Engineer: The target is a PqqD family protein from Micrococcaceae, possibly just one domain of it: MHWIKSPRLAVVASAEADRFAILHLDATQPIVLTGTGAAIWEALDQAETIRSISALLADAYEVDPAMIQPQIMDFLEQLATQSLIITKTDGLIDVSTLTS

The starting binder is a nanobody: EVQLQESGGGLVQAGGSLRLSCAASGRTSNIISAGWFRQAPGKEREFVAEIEWLGGRTYYADSVKGRFTISRDNAKNTVYLQMNSLKPEDTAVYYCAAETMIVDDGRYWGQGTQVTVSS

Predicted complex (target, then binder):
């Protein structure tokens, strides 16, 4: 599974990139991410799979990737439910339809 | 949505000990840290102790350092505050608090548990 950020977001980051306010353009309320959630959001600019995202965060937190993988997967599913991330295949299809 | 329930408060003599518990329920996978705050009558709520979910790093207010110990049991989603060498100044309502990855205001709060230290 390869995830990418939705192309339909407005994002405001804090100066230290440790908080993100994210509004999907079809939504009425933004979502605010902090802590590990903000770290996962930032990792999505460099990594697209549970394994690569977990490796980046495990290195940053100095823990075994296997320890944090279930928490990261649950969070990615939450982001997908909120339409903040999409699959790479869906993103290519959705981007085509959204630009029309 | 995280719900927090404190327990273990009560009346104890100065120099005694108490152990507070805070059970977390709901979407506990989103928790990034949890800890304890306290509020005495007529005073502002003050930080007591905090533990990070990843790595287990702990933080304490200077007034409790060396006397209080925060810990957690990941399997039970429970945070503990062991309070030793209690003083009358420790008398307060103790609140469990948790921070999560998705934030309305940064923290979820329990209802509080009364700790009373008699001289």
């Amino acid at each position: 599974m390869h995830w990418i950020k939705s192309p339909r977001l407005a994002v405001v980051a804090s100066a230290e990139a440790d908080r993100f306010a994210i509004l999907h353009l079809d939504a009425t309320q933004p979502i605010v991410l902090t802590g590990t959630g903000a770290a996962i959001w930032e990792a999505l600019d460099q990594a697209e799979t549970i394994r690569s995202i977990s490796a980046l965060l495990a290195d940053a937190y100095e823990v075994d990737p296997a320890m944090i993988q279930p928490q990261i997967m649950d969070f990615l599913e939450q982001l997908a439910t909120q339409s903040l991330i999409i699959t790479k295949t869906d993103g290519l299809i959705d981007v085509s339809t959204l630009t029309s | 949505e995280v719900q927090l329930q404190e327990s273990g408060g009560g009346l104890v003599q100065a120099g005694g000990s108490l152990r507070l518990s805070c059970a977390a329920s709901g979407r506990t996978s989103n928790i990034i840290s949890a800890g304890w705050f306290r509020q005495a009558p007529g005073k502002e709520r003050e930080f007591v102790a905090e533990i990070e979910w990843l790595g287990g790093r702990t933080y304490y207010a200077d007034s409790v350092k060396g006397r209080f110990t925060i810990s957690r049991d990941n399997a039970k989603n429970t945070v503990y505050l062991q309070m030793n060498s209690l003083k009358p100044e420790d008398t307060a309502v103790y609140y469990c608090a948790a921070e999560t990855m998705i934030v309305d205001d940064g923290r979820y709060w329990g209802q509080g548990t009364q700790v009373t230290v008699s001289s």

Numbering runs sequentially along each chain, with no antibody scheme. How does the binder sit?

Analyst: Its CDR3 loop lies along a target strand, with binder Met101 and Val103 pairing backbone to backbone with target Thr34 and Val32. Met101 also lies against target Thr36, Gly37, Gln71 and Phe75. In CDR2, Leu54 meets target Tyr61 and Ile68. CDR1 makes polar contacts with the target helix bearing Gln71, Asp74 and Gln78. All structures and binding effects here are computed estimates, untested by experiment.

Engineer: Starting from that binder as the working design, do Asn30Gly in CDR1 and Met101Gly in CDR3 help or hurt?

Analyst: They hurt predicted binding badly. Asn30 loses the side chain that hydrogen-bonds to target Gln78, and Met101 the one that covers target Phe75 and its neighbors. No reliable pose emerges, and the blame can't be divided between the edits.

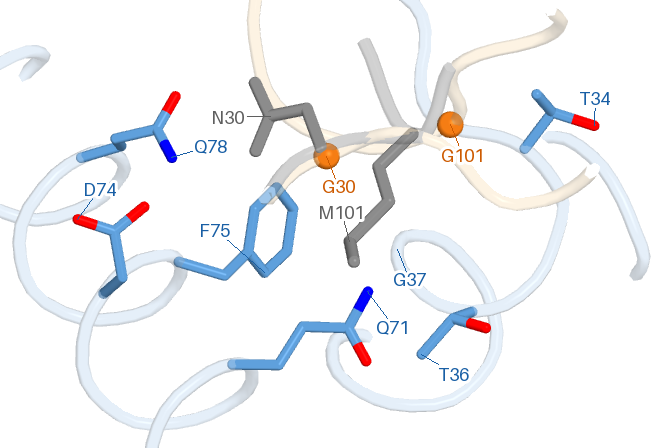
Met101Gly and Asn30Gly laid onto the earlier pose near target Thr34, Phe75 and Gln78, with old side chains gray, new ones orange and target residues blue. Throughout, dashed lines are the polar contacts of just the one model drawn; the text goes by what most predictions agree on, which may be fewer bonds.

Engineer: Is Val103Ala in CDR3 likely to make the binder stickier?

Analyst: No, likely unchanged. Alanine gives up contact with target Thr34 but still touches Val32 and keeps the backbone bond to it. The backbone pairing seems to matter more here than side-chain bulk. The working design stays.

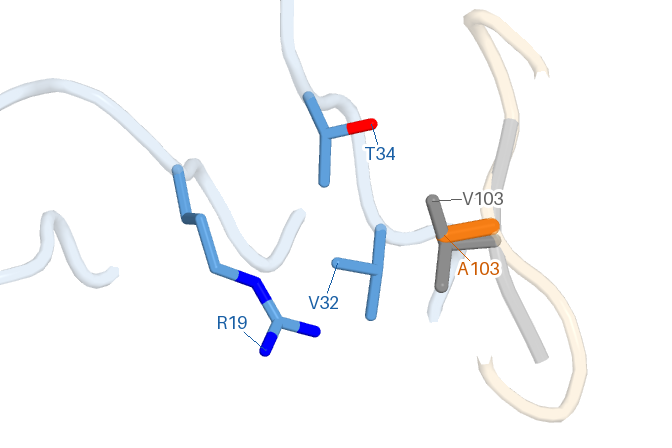
Val103Ala beside target Arg19, Val32 and Thr34.

Engineer: True or false: Ile32Glu in CDR1, with Val103Ala and Asp104Asn in CDR3, would outperform the working design.

Analyst: True, it is predicted to, and it becomes the working design. Where Ile32 only rested against target Thr34 and Thr36, glutamate hydrogen-bonds to Thr36. Asp104 had no lasting contact, but asparagine, whose amide can donate hydrogen bonds, engages the backbone of target Pro30 and Val32. The gain comes despite binder Arg27 losing its salt bridge to target Asp74. Val103Ala was neutral alone, which points to the other edits without separating them.

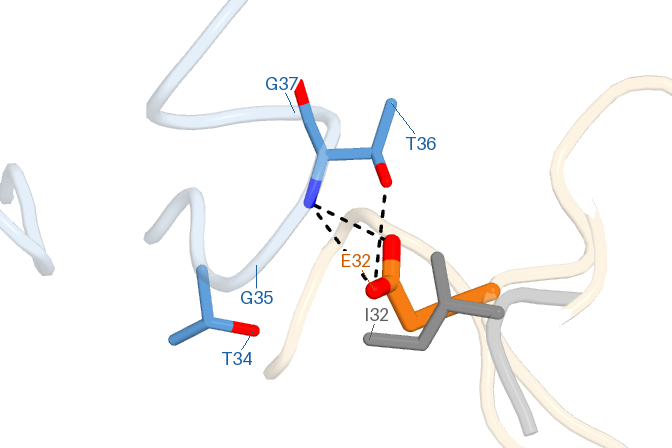
Ile32Glu beside target Thr34, Gly35 and Thr36.

Engineer: Do Ser33Thr in CDR1 and Glu52Ile in CDR2 help or hurt?

Analyst: Neither, by the predictions. Position 33 stays off the target, and Ile52 only grazes target Tyr61, so both seem peripheral. Binder Ile102 picks up target Gln78 with no evident benefit. Neither edit is kept.

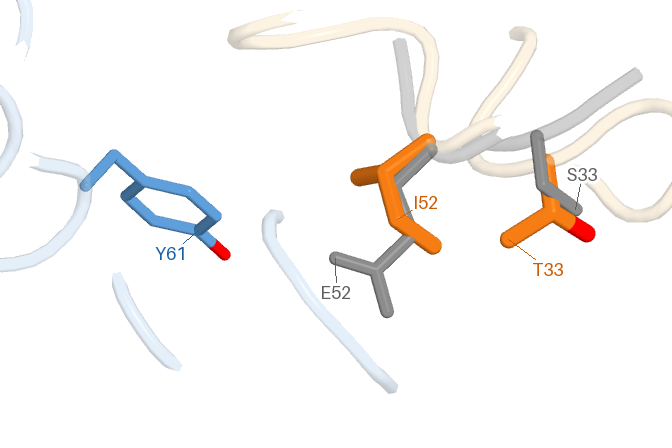
Glu52Ile and Ser33Thr, with target Tyr61.

Engineer: Are Asn30Ser, Glu32Ala and Met101Ile likely to make it stickier?

Analyst: No, likely far less sticky. Ser30 loses the hydrogen bond to target Gln78, and Ala32 keeps just a backbone bond to target Thr36. Ile101 shifts toward target Gln78 and Leu79 and loses the backbone pairing with Thr34. That disturbed pairing is a plausible cause, though any of the edits could contribute.

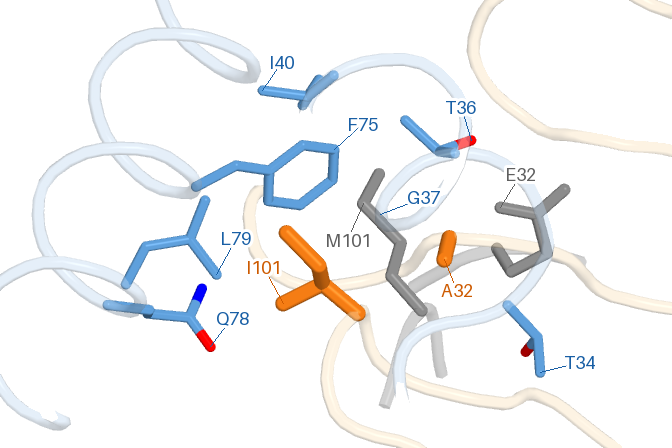
Met101Ile and Glu32Ala near target Thr34, Thr36, Phe75 and Leu79.

Engineer: True or false: Leu54Trp in CDR2 would outperform the working design.

Analyst: True, by a wide predicted margin, so it carries forward. Leucine touched target Thr36, Tyr61, Ile68 and Gln71. Tryptophan reaches further, to Ile40, Leu57 and Ile72, and hydrogen-bonds to Gln71. Its broad ring appears to fill a hydrophobic pocket between helices that leucine only partly occupied. Binder Met101 now reaches target Ile40 too.

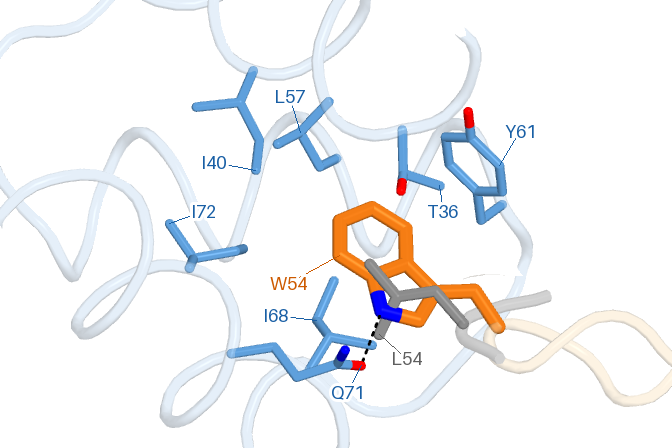
Leu54Trp among target Ile40, Leu57, Tyr61, Ile68, Gln71 and Ile72.

Engineer: Do Gly55Ile in CDR2 and Glu99Thr in CDR3 help or hurt?

Analyst: They hurt a great deal in the model. Gly55 only brushed target Val63, while isoleucine presses on Tyr61. Position 99 stays off the target. Elsewhere, binder Ile31 loses its backbone bond to target Gln71, and Met101 loses target Ile40 and Gln71. Bulk next to Trp54 may unseat the binder, but Glu99Thr can't be cleared.

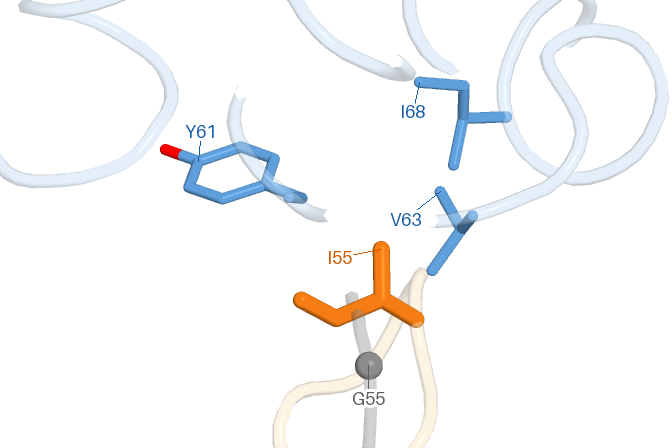
Gly55Ile near target Tyr61, Val63 and Ile68.

Engineer: Are Asn30Leu and Glu32Lys, both in CDR1, likely to make it stickier?

Analyst: Yes, likely stickier, and both join the working design. Leu30 trades the hydrogen bond to target Gln78 for packing against Asp74, Phe75 and Gln78, a helix face where the aromatic ring should suit a nonpolar partner. Lys32 bonds to target Thr34, where glutamate bonded to Thr36. Either edit could supply the gain, and since both charges appear in improved designs, position 32 shows no clear charge preference.

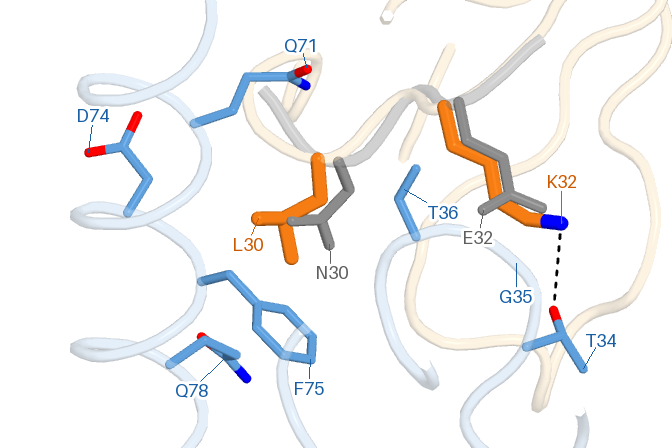
Glu32Lys and Asn30Leu near target Thr34, Thr36, Asp74, Phe75 and Gln78.

Engineer: True or false: Arg27Lys in CDR1 would outperform the working design.

Analyst: False, the two are predicted to tie. By now Arg27 only skims target Gln78, and lysine holds no contact, so there seems little to lose. Arginine stays.

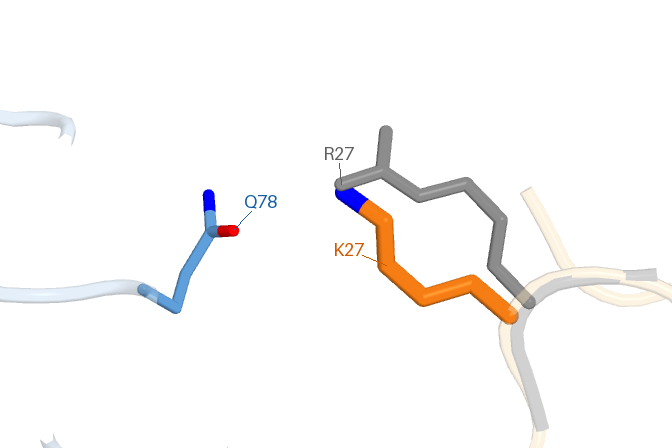
Arg27Lys near target Gln78.

Engineer: Do Gly55Ile, Met101Gly and Ala103Gly help or hurt?

Analyst: They are expected to hurt severely, and the model finds no dependable pose. The glycines strip away Met101's packing and Ala103's contact with target Val32 and Thr34, and may loosen the loop that pairs with that strand. Ile55 adds bulk too, so no single cause stands out.

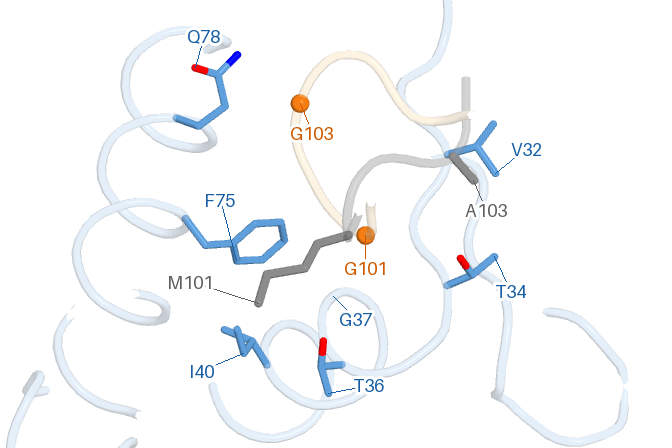
Met101Gly and Ala103Gly laid onto the earlier pose near target Val32, Thr34, Ile40 and Phe75.

Engineer: Are Ser29Thr in CDR1 and Gly55Asn likely to make it stickier?

Analyst: No, likely much less sticky. Thr29 gains a hydrogen bond to target Asp74 but loses serine's backbone bond to Gln71. Asn55 only grazes target Tyr61 and Val63. The lost bond may matter, or the CDR2 loop may need a backbone shape that glycine adopts most easily.

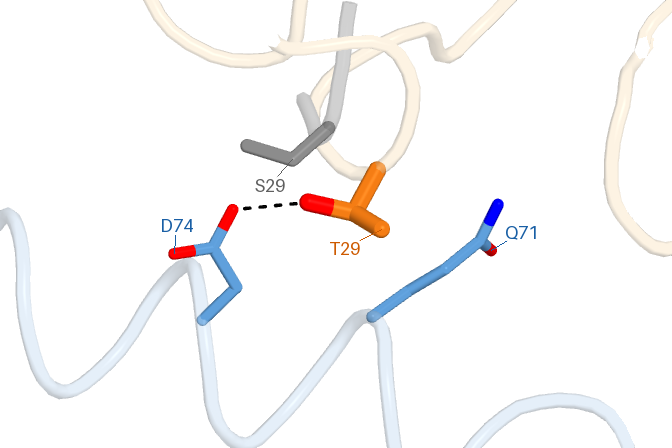
Ser29Thr beside target Gln71 and Asp74.

Engineer: True or false: Lys32Ala with Trp54Leu would outperform the working design.

Analyst: False, it is predicted to fall far short. Ala32 loses the hydrogen bond to target Thr34. Leu54 keeps target Thr36, Tyr61 and Ile68 but gives up Ile40, Leu57, Ile72 and the bond to Gln71. Given tryptophan's effect alone, the underfilled pocket probably explains much of this.

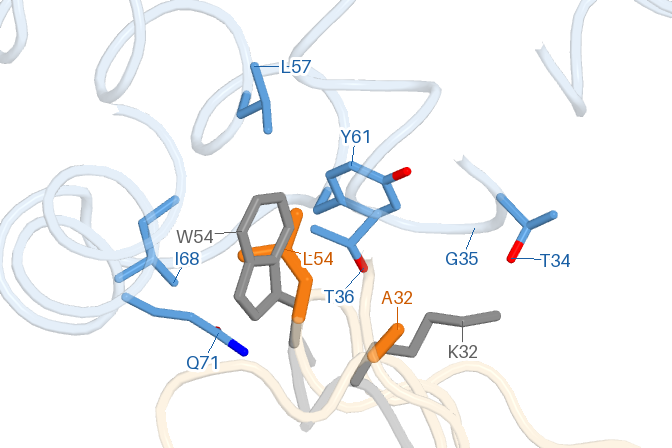
Trp54Leu and Lys32Ala near target Thr34, Leu57, Tyr61 and Gln71.

Engineer: Do Trp54Leu and, in CDR3, Thr100Leu help or hurt?

Analyst: They hurt predicted binding sharply. Leu54 again misses target Ile40, Leu57 and Ile72, and this time Tyr61 as well. Position 100 only brushes target Thr34 either way. Losing tryptophan is the visible explanation, though Leu100 may add to it.

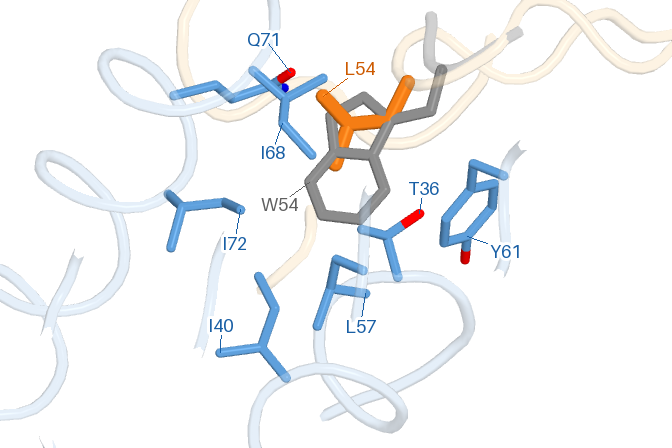
Trp54Leu among target Ile40, Leu57, Tyr61 and Ile72.

Engineer: Is Met101Val likely to make it stickier?

Analyst: No, likely far less sticky. Valine keeps the backbone pairing with target Thr34 and still meets Thr36, Gly37 and Phe75, but falls short of Ile40 and Gln71. Binder Lys32 also loses its packing on target Thr34 and Gly35. This lone edit suggests the site needs methionine's long, flexible chain, consistent with the designs carrying isoleucine or glycine there.

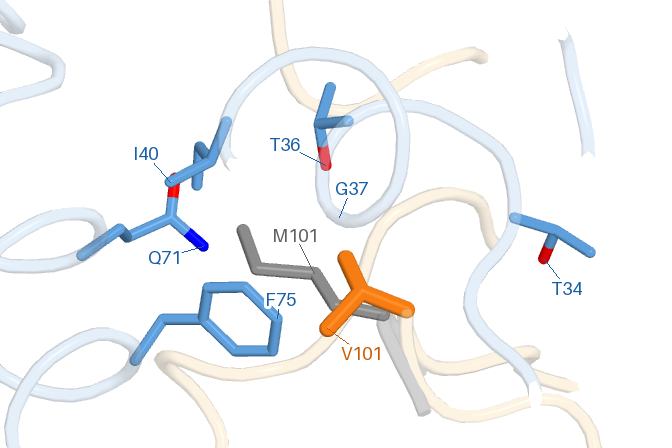
Met101Val near target Thr34, Ile40, Gln71 and Phe75.

Engineer: True or false: Ser29Asn would outperform the working design.

Analyst: False, a tie is expected. Asparagine keeps the backbone bond to target Gln71 and adds a hydrogen bond to Asp74. Such a bond may gain little because it replaces bonds to water. Serine stays.

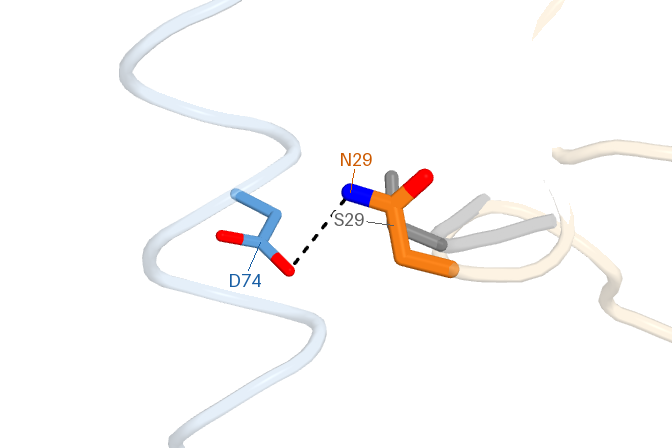
Ser29Asn beside target Asp74.

Engineer: Do Gly55Ile and Ala103Val help or hurt?

Analyst: They hurt heavily in the predictions. Val103 makes the same contacts as alanine with target Val32 and Thr34. Ile55 again presses on target Tyr61, while binder Leu30 and Lys32 lose target Asp74 and Gly35, respectively. Valine and alanine tied at 103 earlier, so Gly55Ile is the likelier cause.

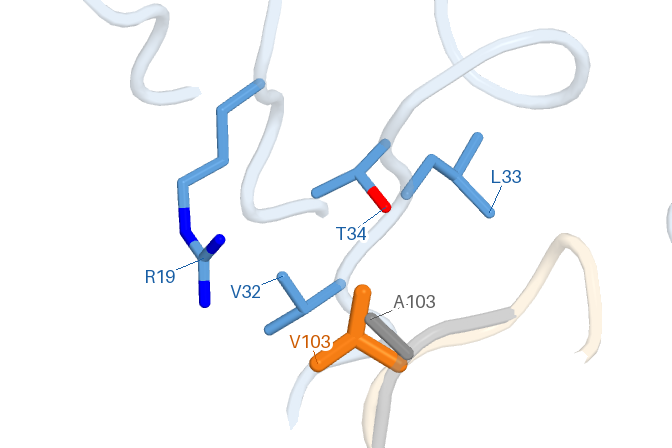
Ala103Val near target Val32, Leu33 and Thr34.

Engineer: Is Thr100His likely to make it stickier?

Analyst: No, likely much less sticky. Both residues scarcely reach target Thr34, so their own contacts don't explain it. However, binder Met101 loses target Thr36 and Ile40, and Lys32 loses target Gly35. The bulkier ring may reshape CDR3 and pull its neighbor out of place.

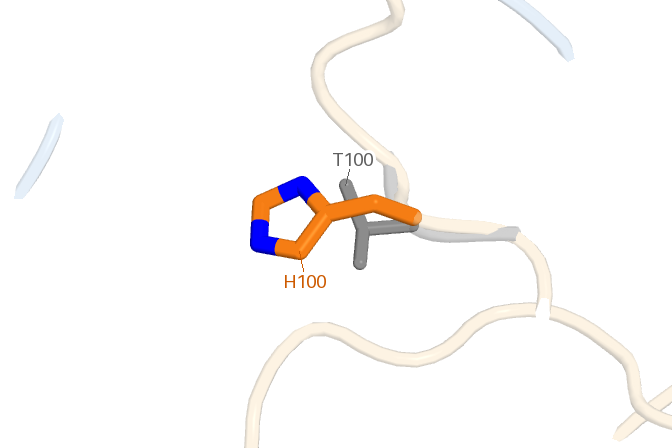
Thr100His, with no target residue close enough to be drawn.

Engineer: True or false: Ser29Ala, Leu30Thr and Gly55Phe together would outperform the working design.

Analyst: False, the design is predicted to do far worse, with no trustworthy pose. The edits shrink side chains that sat against target Asp74, Phe75 and Gln78, and put a large ring next to Trp54. Either could be responsible, and there are no new contacts to judge by.

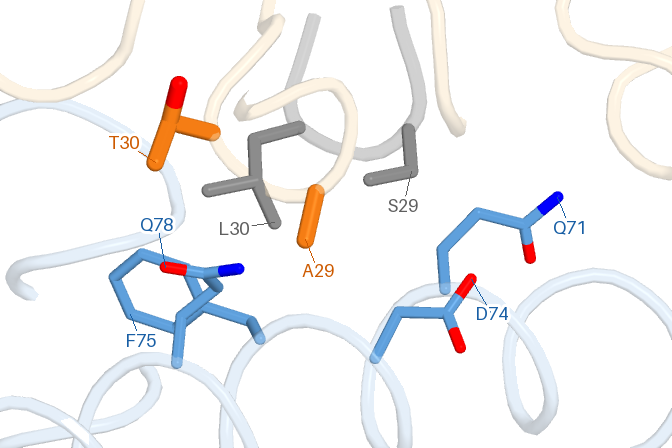
Ser29Ala and Leu30Thr near target Gln71, Asp74, Phe75 and Gln78.

Engineer: Does Ile31Phe in CDR1 help or hurt?

Analyst: It hurts predicted binding, though less severely than the other losses. Both residues make the same backbone bond to target Gln71, so the contacts leave this unexplained. The larger ring may fit poorly within the binder's own loop.

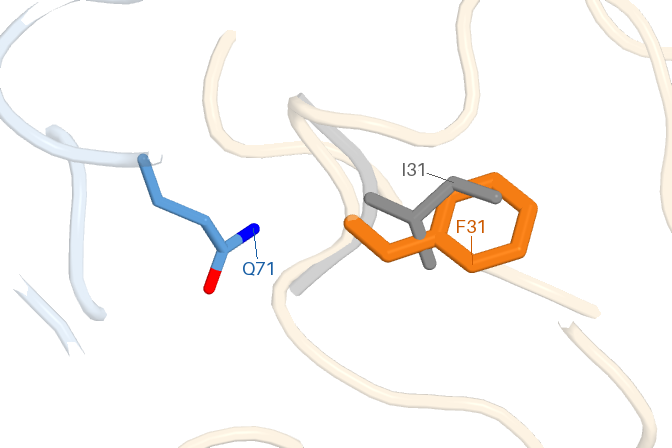
Ile31Phe near target Gln71.

Engineer: Which design comes out best overall?

Analyst: The working design, which differs from the start by Asn30Leu, Ile32Lys, Leu54Trp, Val103Ala and Asp104Asn. It is predicted to bind far better, with a confidently modelled interface. Its sequence is: EVQLQESGGGLVQAGGSLRLSCAASGRTSLIKSAGWFRQAPGKEREFVAEIEWWGGRTYYADSVKGRFTISRDNAKNTVYLQMNSLKPEDTAVYYCAAETMIANDGRYWGQGTQVTVSS

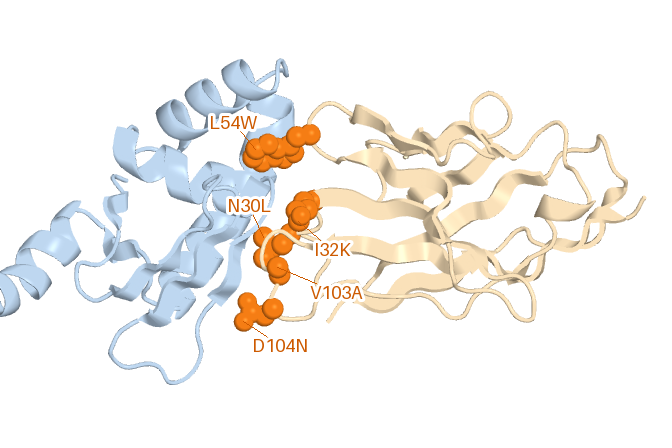
The whole final complex, with the target pale blue, the binder pale orange and side chains that differ from the start as orange spheres.

Engineer: So what does this target want from a binder?

Analyst: The predictions favor two hydrophobic anchors, each supported by a lone edit. Tryptophan at binder position 54 fills the pocket lined by target Ile40, Leu57, Tyr61, Ile68 and Ile72 and bonds to Gln71. Methionine at 101 stretches from target Phe75 to Ile40. Around them, CDR3 pairs with the target strand at Val32 and Thr34, with alanine or valine serving at 103, and the backbone at 29 and 31 holds target Gln71.

Leucine at 30, a long hydrogen-bonding side chain at 32 and asparagine at 104 also look favorable, though each arrived with other edits. Positions 27, 33 and 52 tolerate the edits tried, as 29 tolerates asparagine.

The predictions argue against shrinking either anchor, putting a branched residue at 101, or placing histidine at 100 or phenylalanine at 31. They also favor keeping Gly55, since every design that replaces it fares far worse, although none changes it alone.